Q: What is the target?

A: It is a single-stranded DNA-binding protein from Leuconostoc litchii, possibly just one domain of it. The binder is a nanobody, numbered sequentially along its chain.

Q: These are the starting sequences.

Target: MNISQEAVKRVNSVEPGTEFTVKDLFTGIEWYSFLNNQRLSADKVFLDLVESGQVPNVSALGKKIRNKHFYLKN

Nanobody: DVQLVESGGGLVQAGGSLRVSCAASGRTSDILRMGWFRQAPGKEREFVAAIYPSTGAPYYADSVKGRFTISRDSAKNTVYLQMNSLKPEDTAVYYCAARRYTGGMTNVYTVNYDYWGQGTQVTVSS

Backbone model:
Amino acid sequence: MNISQEAVKRVNSVEPGTEFTVKDLFTGIEWYSFLNNQRLSADKVFLDLVESGQVPNVSALGKKIRNKHFYLKN
Amino acid sequence: DVQLVESGGGLVQAGGSLRVSCAASGRTSDILRMGWFRQAPGKEREFVAAIYPSTGAPYYADSVKGRFTISRDSAKNTVYLQMNSLKPEDTAVYYCAARRYTGGMTNVYTVNYDYWGQGTQVTVSS
């Protein structure tokens, strides 16, 4: 699974006003099935996509808590 | 481990203005957003406004849009609510609240906040 591409698809279902991390877009079973380097790569790639305007209606909140970036669905 | 202290409440005439402040102290690094809620006698606590301290991006309830402005001073860990064109219906105890990340999705408009101040009374006379 391409985690960052799947995340872009899943944010389409997120209700406006929702705060989330990339991890929040996946179930615990899915997230635990990913290799750690896959999670780290997906986190970085998703941030790059958001900051370049390639994820519609999603803003980066500019805050990293516990090594996670936070986003807002607009 | 986070303390919120409101100040600036008082009595004001309808059409007037008032500014309330909320100072955050303690372990503030985990705070994702801060907000203001209010509770009038006999009513449920309702959302007023929220701000993300990291970006300064504000969010408002429809009932206060255009009249209230939330802002921050990031150097002081302080959030302000400027209330203009006050109405008797704005009379309430105003609570500052802070949300830290504890896992899962949350919504900026809900009462799902982790820390609350003691509140400050705002009374708008006709």
């Amino acid at each position: 699974m391409n985690i960052s591409q799947e995340a872009v698809k899943r944010v389409n279902s997120v209700e406006p006003g929702t705060e989330f991390t990339v991890k929040d877009l996946f179930t615990g079973i899915e997230w635990y099935s990913f290799l750690n380097n896959q999670r780290l790569s997906a986190d970085k790639v998703f941030l790059d996509l958001v900051e370049s305007g390639q994820v519609p209606n999603v803003s980066a909140l500019g805050k990293k808590i516990r090594n996670k970036h936070f986003y807002l669905k607009n | 481990d986070v303390q919120l202290v409101e100040s600036g409440g008082g009595l004001v005439q309808a059409g007037g203005s008032l500014r309330v402040s909320c100072a955050a102290s303690g372990r503030t690094s985990d705070i994702l957003r801060m907000g203001w809620f209010r509770q009038a006698p006999g009513k449920e606590r309702e959302f007023v406004a929220a701000i993300y301290p990291s970006t300064g991006a504000p969010y408002y309830a429809d009932s206060v849009k255009g009249r209230f402005t939330i802002s921050r001073d990031s150097a002081k860990n302080t959030v302000y609510l400027q209330m203009n064109s006050l109405k008797p219906e704005d009379t309430a105890v105003y609570y500052c609240a802070a949300r830290r990340y504890t896992g899962g999705m949350t919504n900026v408009y809900t009462v799902n906040y982790d820390y609350w101040g003691q509140g400050t009374q705002v009374t708008v006379s006709s």

Where do they meet?

A: The nanobody's CDR3 loop runs along the target's G17 to F20 strand and reaches helical D24 and L25. CDR1 and CDR2 meet target E19 and a patch including L61, K63, F70 and L72. All structures and outcomes here are computed, so real binding may differ. Each candidate modifies the nanobody and is compared with the incumbent, the best design so far.

Q: What about L to F at position 32, R to K at 100, G to L at 104 and N to D at 107?

A: L32 packs against target E19 and F70, R100 has no steady partner, G104 grazes E19 and D24, and N107 hydrogen-bonds to P16's backbone. Predicted affinity decreases sharply, with no reliable binding mode. Leucine may crowd the space glycine leaves.

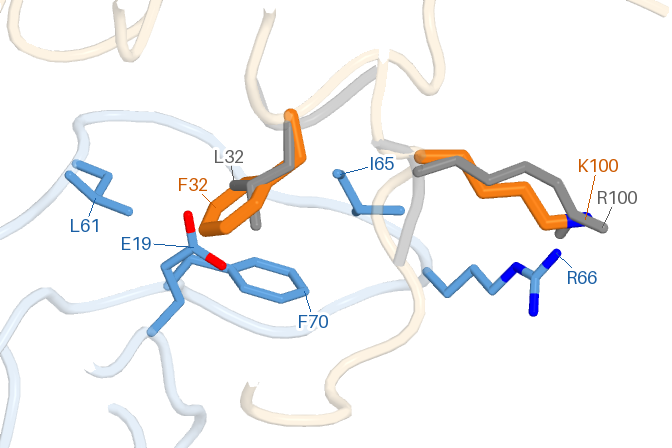
L to F at 32 and R to K at 100 near target E19 and F70, with old side chains gray, new ones orange and target residues blue. These views use one predicted model apiece and draw its polar contacts as dashes; the discussion ignores those that don't recur across predictions.

Q: And D to W at position 30 with L to T at 32?

A: D30 skims target I65, and L32 lies against E19 and F70. The pair is predicted to be neutral. Tryptophan packs on I65, perhaps offsetting threonine's looser fit and lost E19 contacts from binder R33 and T106.

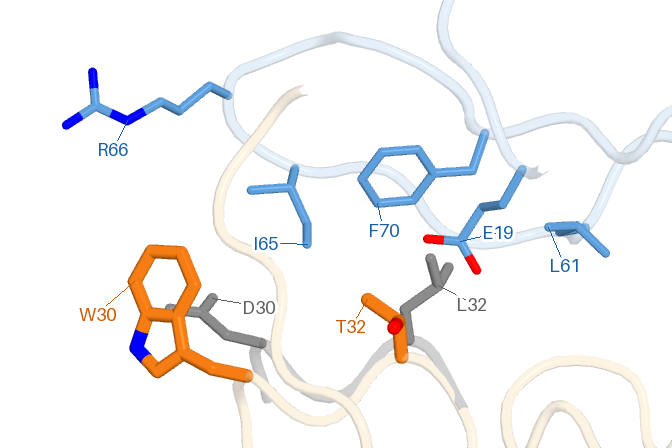
D to W at 30 and L to T at 32 near target E19, I65 and F70.

Q: What of L to S at position 32 with T to S at 106?

A: L32 rests on target E19 and F70, while T106 bonds to E19 backbone to backbone and through another hydrogen bond. Predicted affinity increases, making this the incumbent. S32 hydrogen-bonds to E19, S106 keeps only the backbone bond, and binder D30 gains a salt bridge to target K63. A hydroxyl plausibly suits the carboxylate better than leucine, though neither substitution is tested alone.

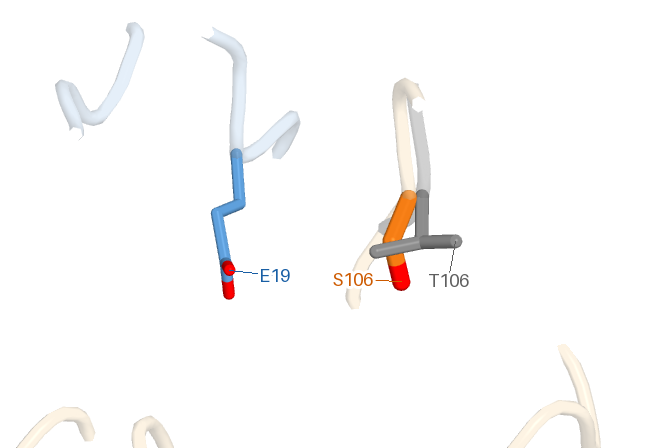
T to S at 106 beside target E19.

Q: How about S to A at position 32, Y to N at 59, S to T at 106 and Y to F at 109?

A: S32 and S106 bond to target E19, Y59 packs against G17 and L72, and Y109 brushes P16. The modelled interaction gets much weaker, leaving no convincing complex. Losing both S32's hydroxyl and Y59's ring may be responsible.

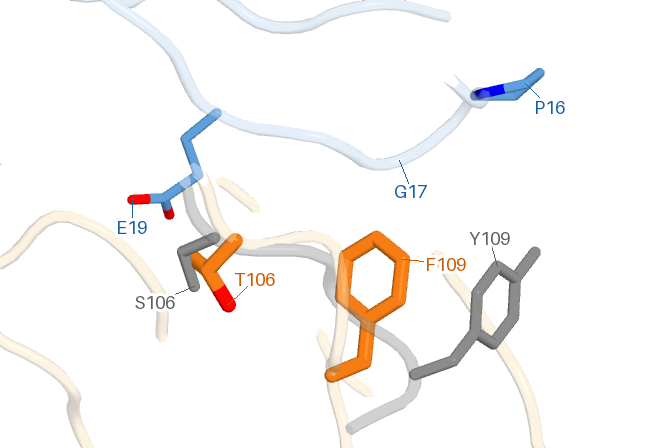
S to T at 106 and Y to F at 109 near target P16, G17 and E19.

Q: And T to S at position 102 with M to L at 105?

A: T102 lightly touches target E19 and F70; M105 nestles against T18, F20, D24 and L25. The pair is predicted to be strongly deleterious. No dependable pose emerges, and the contacts do not explain why such conservative substitutions cost so much.

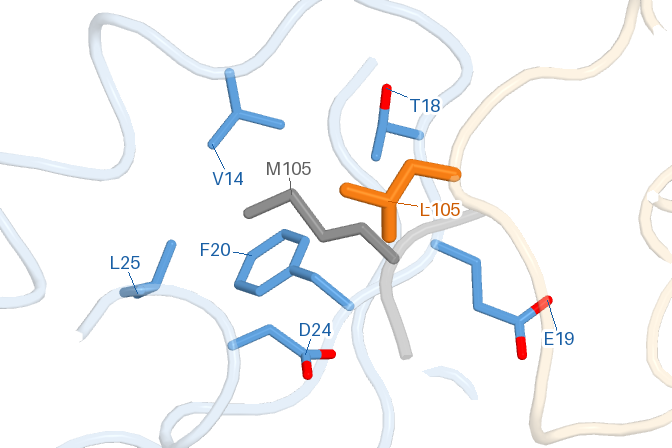
M to L at 105 among target T18, F20, D24 and L25.

Q: What about R to Y at position 33, Y to D at 59, G to R at 103 and N to D at 107?

A: R33 forms a salt bridge with target E19, Y59 covers G17 and L72, G103 grazes D24, and N107 bonds to P16 and T18. Predicted affinity decreases steeply, and the binder's placement becomes uncertain. Removing the salt bridge while adding acids near E19's strand probably hurts.

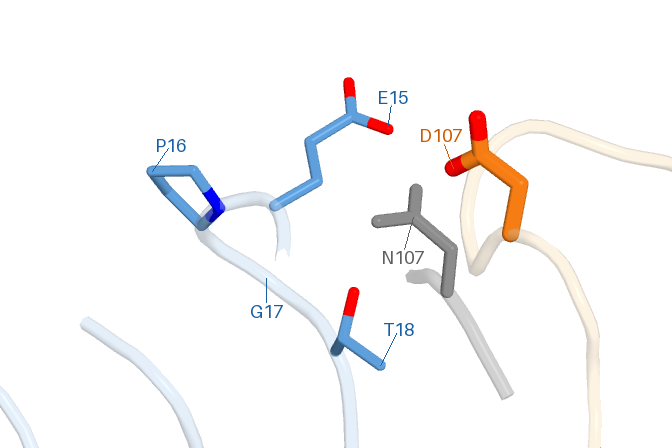
N to D at 107 near target E15, P16 and T18.

Q: Consider T to L at position 55, Y to K at 101, M to K at 105 and V to Q at 108.

A: T55 skims target L61, Y101 packs against L61, K63, I65 and F70, M105 sits against F20 and L25, and V108 pairs with G17. The modelled interaction gets far weaker, without a credible pose. Lysines are likely poor replacements at these largely nonpolar contacts.

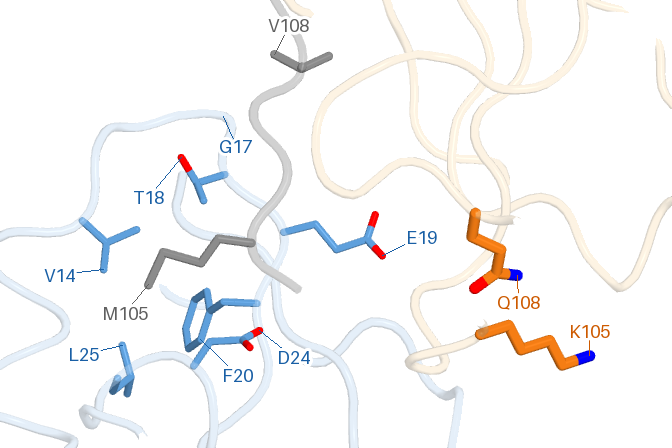
M to K at 105 and V to Q at 108 near target G17, F20 and L25.

Q: And S to I at position 54 with T to R at 102?

A: S54 hydrogen-bonds to target L61's backbone; T102 brushes E19 and F70. Predicted affinity decreases greatly, and no binding mode is trustworthy. Isoleucine cannot make that side-chain bond, and arginine may be too bulky.

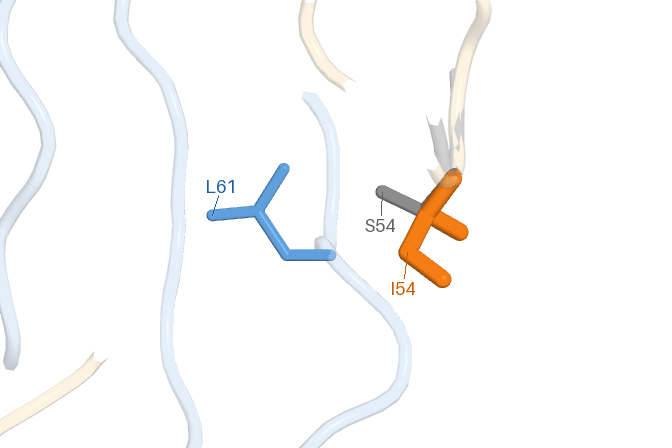
S to I at 54 beside target L61.

Q: What of Y to D at position 101 with T to I at 102?

A: Y101 spans target L61, K63, I65 and F70, while T102 makes only glancing contact. This is predicted to be highly deleterious, with the complex left undefined. Aspartate presumably cannot replace a broad ring on that surface.

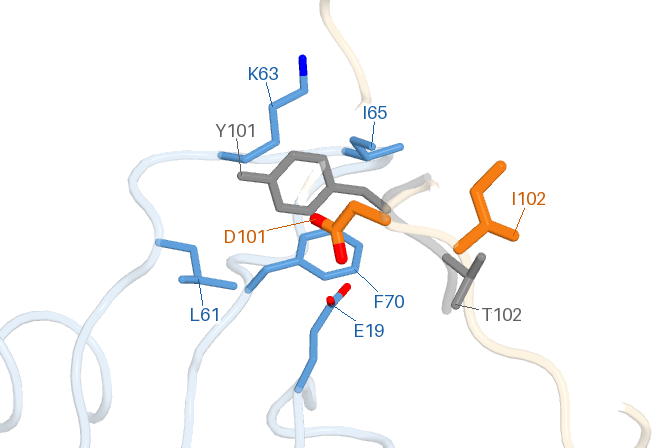
Y to D at 101 and T to I at 102 near target L61, K63 and F70.

Q: How about S to I at position 54 with M to V at 105?

A: S54 bonds to target L61, and M105 contacts T18, F20, D24 and L25. The modelled interaction gets much weaker. I54 packs on K63 but loses the hydrogen bond, and V105 packs only on D24, suggesting valine is too short.

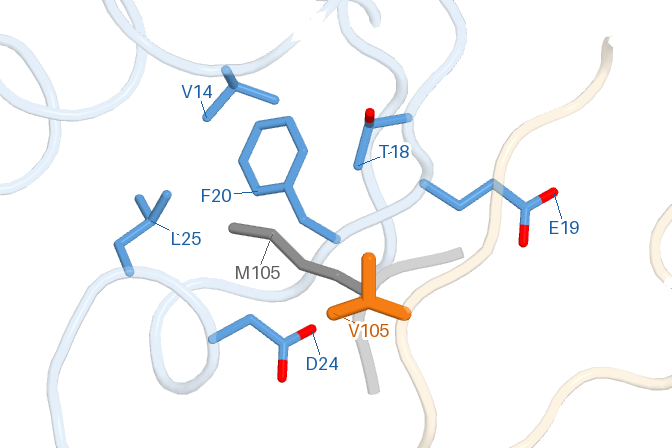
M to V at 105 among target T18, F20, D24 and L25.

Q: And Y to K at position 52, A to M at 57, G to N at 104 and Y to M at 109?

A: Y52 lies against target E19, L61 and L72; the others graze L72, D24 and P16, respectively. A large decrease in affinity is predicted, with no settled pose. Losing the ring against the leucines may contribute.

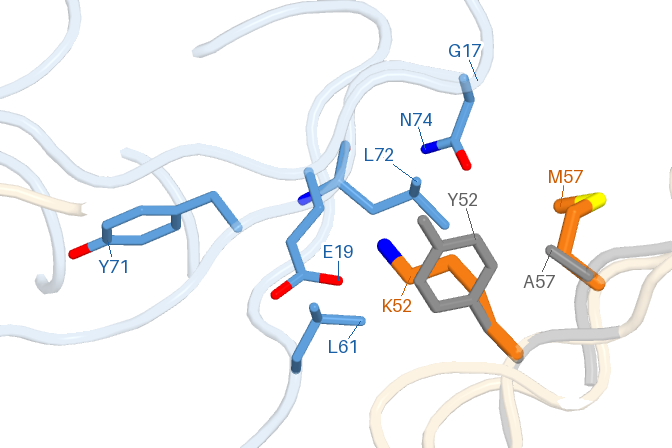
Y to K at 52 and A to M at 57 near target E19, L61 and L72.

Q: What about Y to L at position 52, G to H at 104, S to G at 106 and N to Q at 107?

A: Y52 packs against the target's leucines, G104 skims D24, and S106 and N107 bond along P16 to E19. The set is predicted to be severely deleterious and yields no reliable complex. Altering CDR3's bulk and flexibility could disturb its backbone pairing.

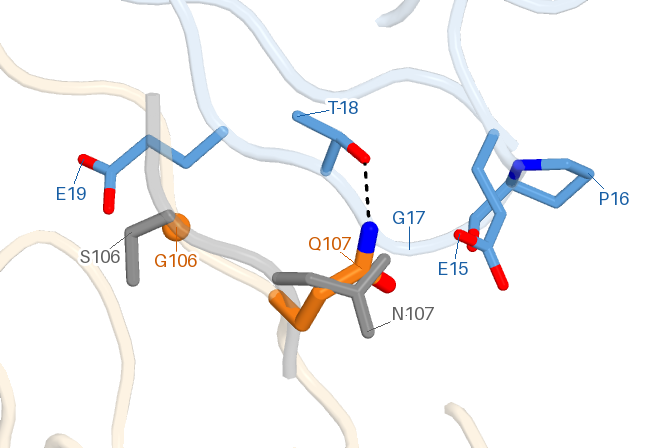
S to G at 106 and N to Q at 107 along target P16 to E19.

Q: Consider S to T at position 54, Y to R at 59, Y to L at 101 and N to S at 107.

A: S54 bonds to target L61, Y59 covers L72, Y101 covers F70, and N107 bonds to P16 and T18. Predicted affinity decreases heavily, and the pose is unresolved. Giving up both aromatic rings is a plausible cause.

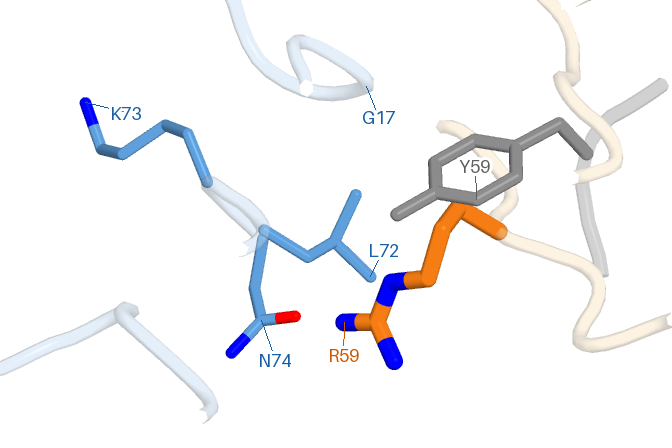
Y to R at 59 near target G17, L72 and K73.

Q: And S to Y at position 29, Y to H at 52, G to D at 103 and G to P at 104?

A: S29's backbone bonds to target K63, Y52 packs against E19, L61 and L72, and both glycines brush D24. The modelled interaction gets far weaker, with no clear docking position. Replacing both glycines may strain the loop.

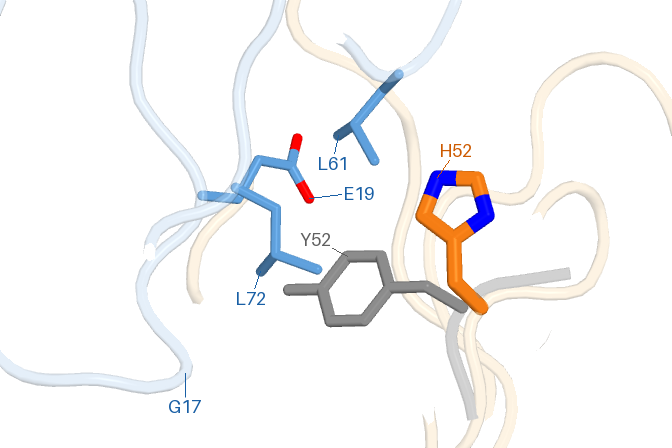
Y to H at 52 near target E19, L61 and L72.

Q: What of R to W at position 33, Y to D at 59, R to H at 100 and G to F at 104?

A: R33 pairs with target E19's charge, Y59 packs against G17 and L72, and R100 and G104 skim E19. Expected affinity decreases sharply, and no convincing pose remains. The lost salt bridge, the lost ring or crowding at 104 could each matter.

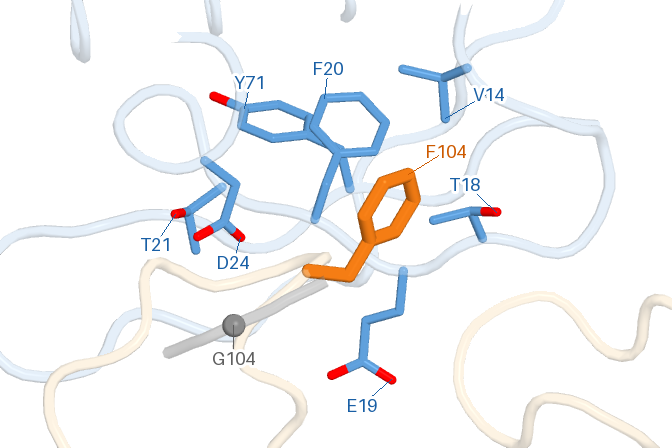
G to F at 104 near target E19, T21 and D24.

Q: How about Y to F at position 52, T to V at 55, A to S at 57 and M to L at 105?

A: Y52 packs against target E19, L61 and L72, T55 and A57 graze that leucine patch, and M105 contacts T18, F20, D24 and L25. The set is predicted to be beneficial and becomes the incumbent. F52 keeps both leucines, V55 packs on L61, and S57 stays peripheral. L105 packs on V14, T18 and D24 and adds a backbone bond to E19. Shedding hydroxyls beside the leucines may help. L105 also appears in an earlier, much poorer candidate, so its effect may depend on its partners.

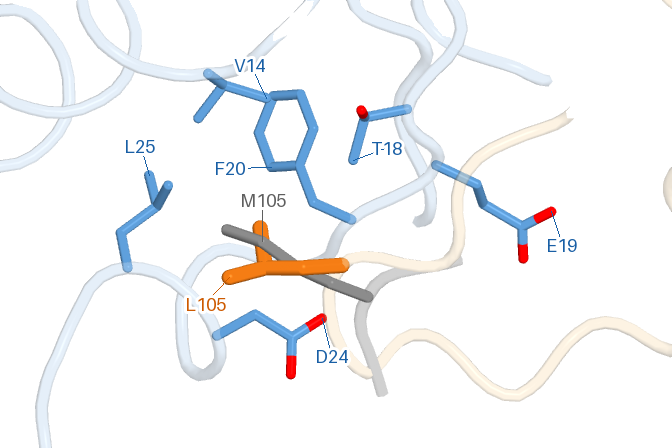
M to L at 105 among target V14, T18, E19 and D24.

Q: And D to F at position 30, S to G at 57, G to D at 103 and G to F at 104?

A: D30 forms a salt bridge with target K63, S57 brushes L72, G103 skims D24, and G104's backbone now bonds to D24. Predicted affinity decreases greatly, without a dependable binding mode. Phenylalanines remove the salt bridge and may displace the loop.

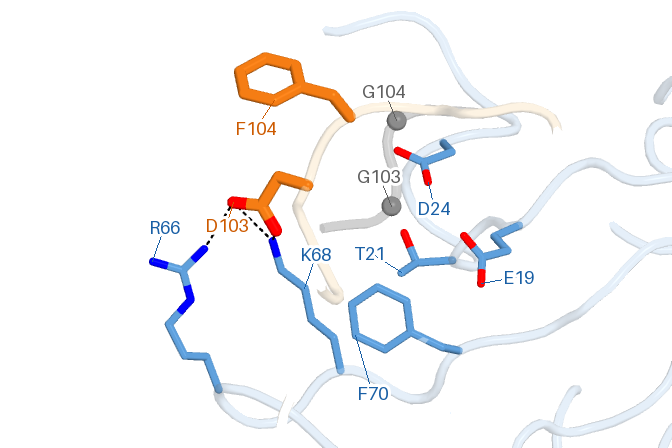
G to D at 103 and G to F at 104 near target D24, K68 and F70.

Q: What about S to Q at position 32, V to T at 55, S to G at 57 and G to L at 104?

A: S32 bonds to target E19, V55 packs against L61, S57 grazes L72, and G104 bonds to D24. The modelled interaction gets much weaker, and its geometry is uncertain. Larger residues at 32 and 104 may obstruct those bonds.

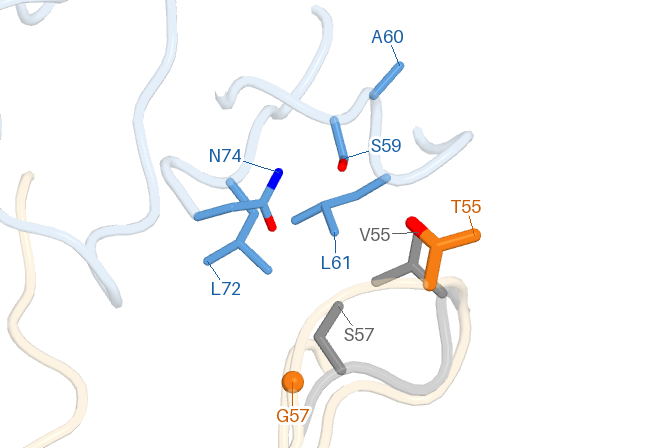
V to T at 55 and S to G at 57 near target L61 and L72.

Q: And T to S at position 102 with G to D at 103?

A: Both lightly touch target E19 and F70, and G103 also skims D24. The pair is predicted to be deleterious. S102 remains marginal and D103 gains a salt bridge to K68, but binder L105 loses its V14 packing and E19 backbone bond. The loop seems to shift at its neighbor's expense.

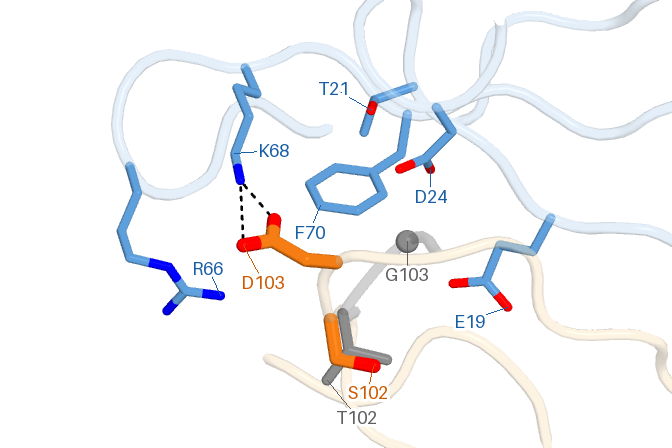
T to S at 102 and G to D at 103 near target E19, K68 and F70.

Q: Which design comes out best?

A: It is the incumbent carrying S32, F52, V55, S57, L105 and S106. Its predicted affinity is far above the start's, with moderate confidence in the interface.

Final sequence: DVQLVESGGGLVQAGGSLRVSCAASGRTSDISRMGWFRQAPGKEREFVAAIFPSVGSPYYADSVKGRFTISRDSAKNTVYLQMNSLKPEDTAVYYCAARRYTGGLSNVYTVNYDYWGQGTQVTVSS

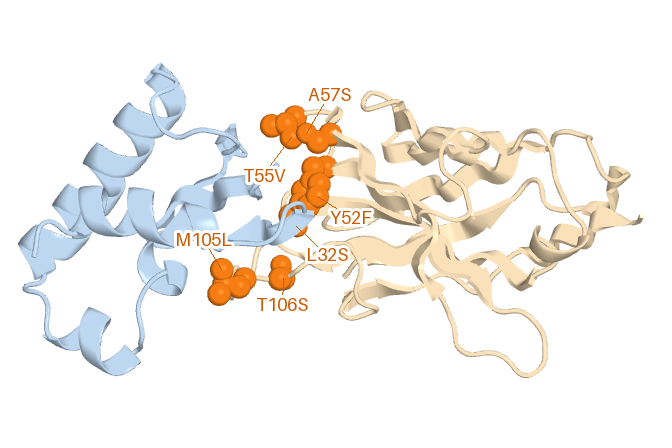
The final complex, with the target pale blue, the binder pale orange and side chains differing from the start as orange spheres.

Q: What does this target want from a binder?

A: The predictions favor binder residues 105 to 108 hydrogen-bonding along target P16 to E19, with leucine or methionine at 105 and asparagine at 107. Target E19 suits serine at 32 and arginine at 33, while K63 pairs with aspartate at 30. The patch around target L61, F70 and L72 favors aromatic rings at 52, 59 and 101, valine at 55, and serine at 54 for a bond to L61's backbone.

They disfavor charges in place of those rings, valine or lysine at 105, and replacing the glycines at 103 and 104. Since every candidate combines substitutions, these preferences remain inferences.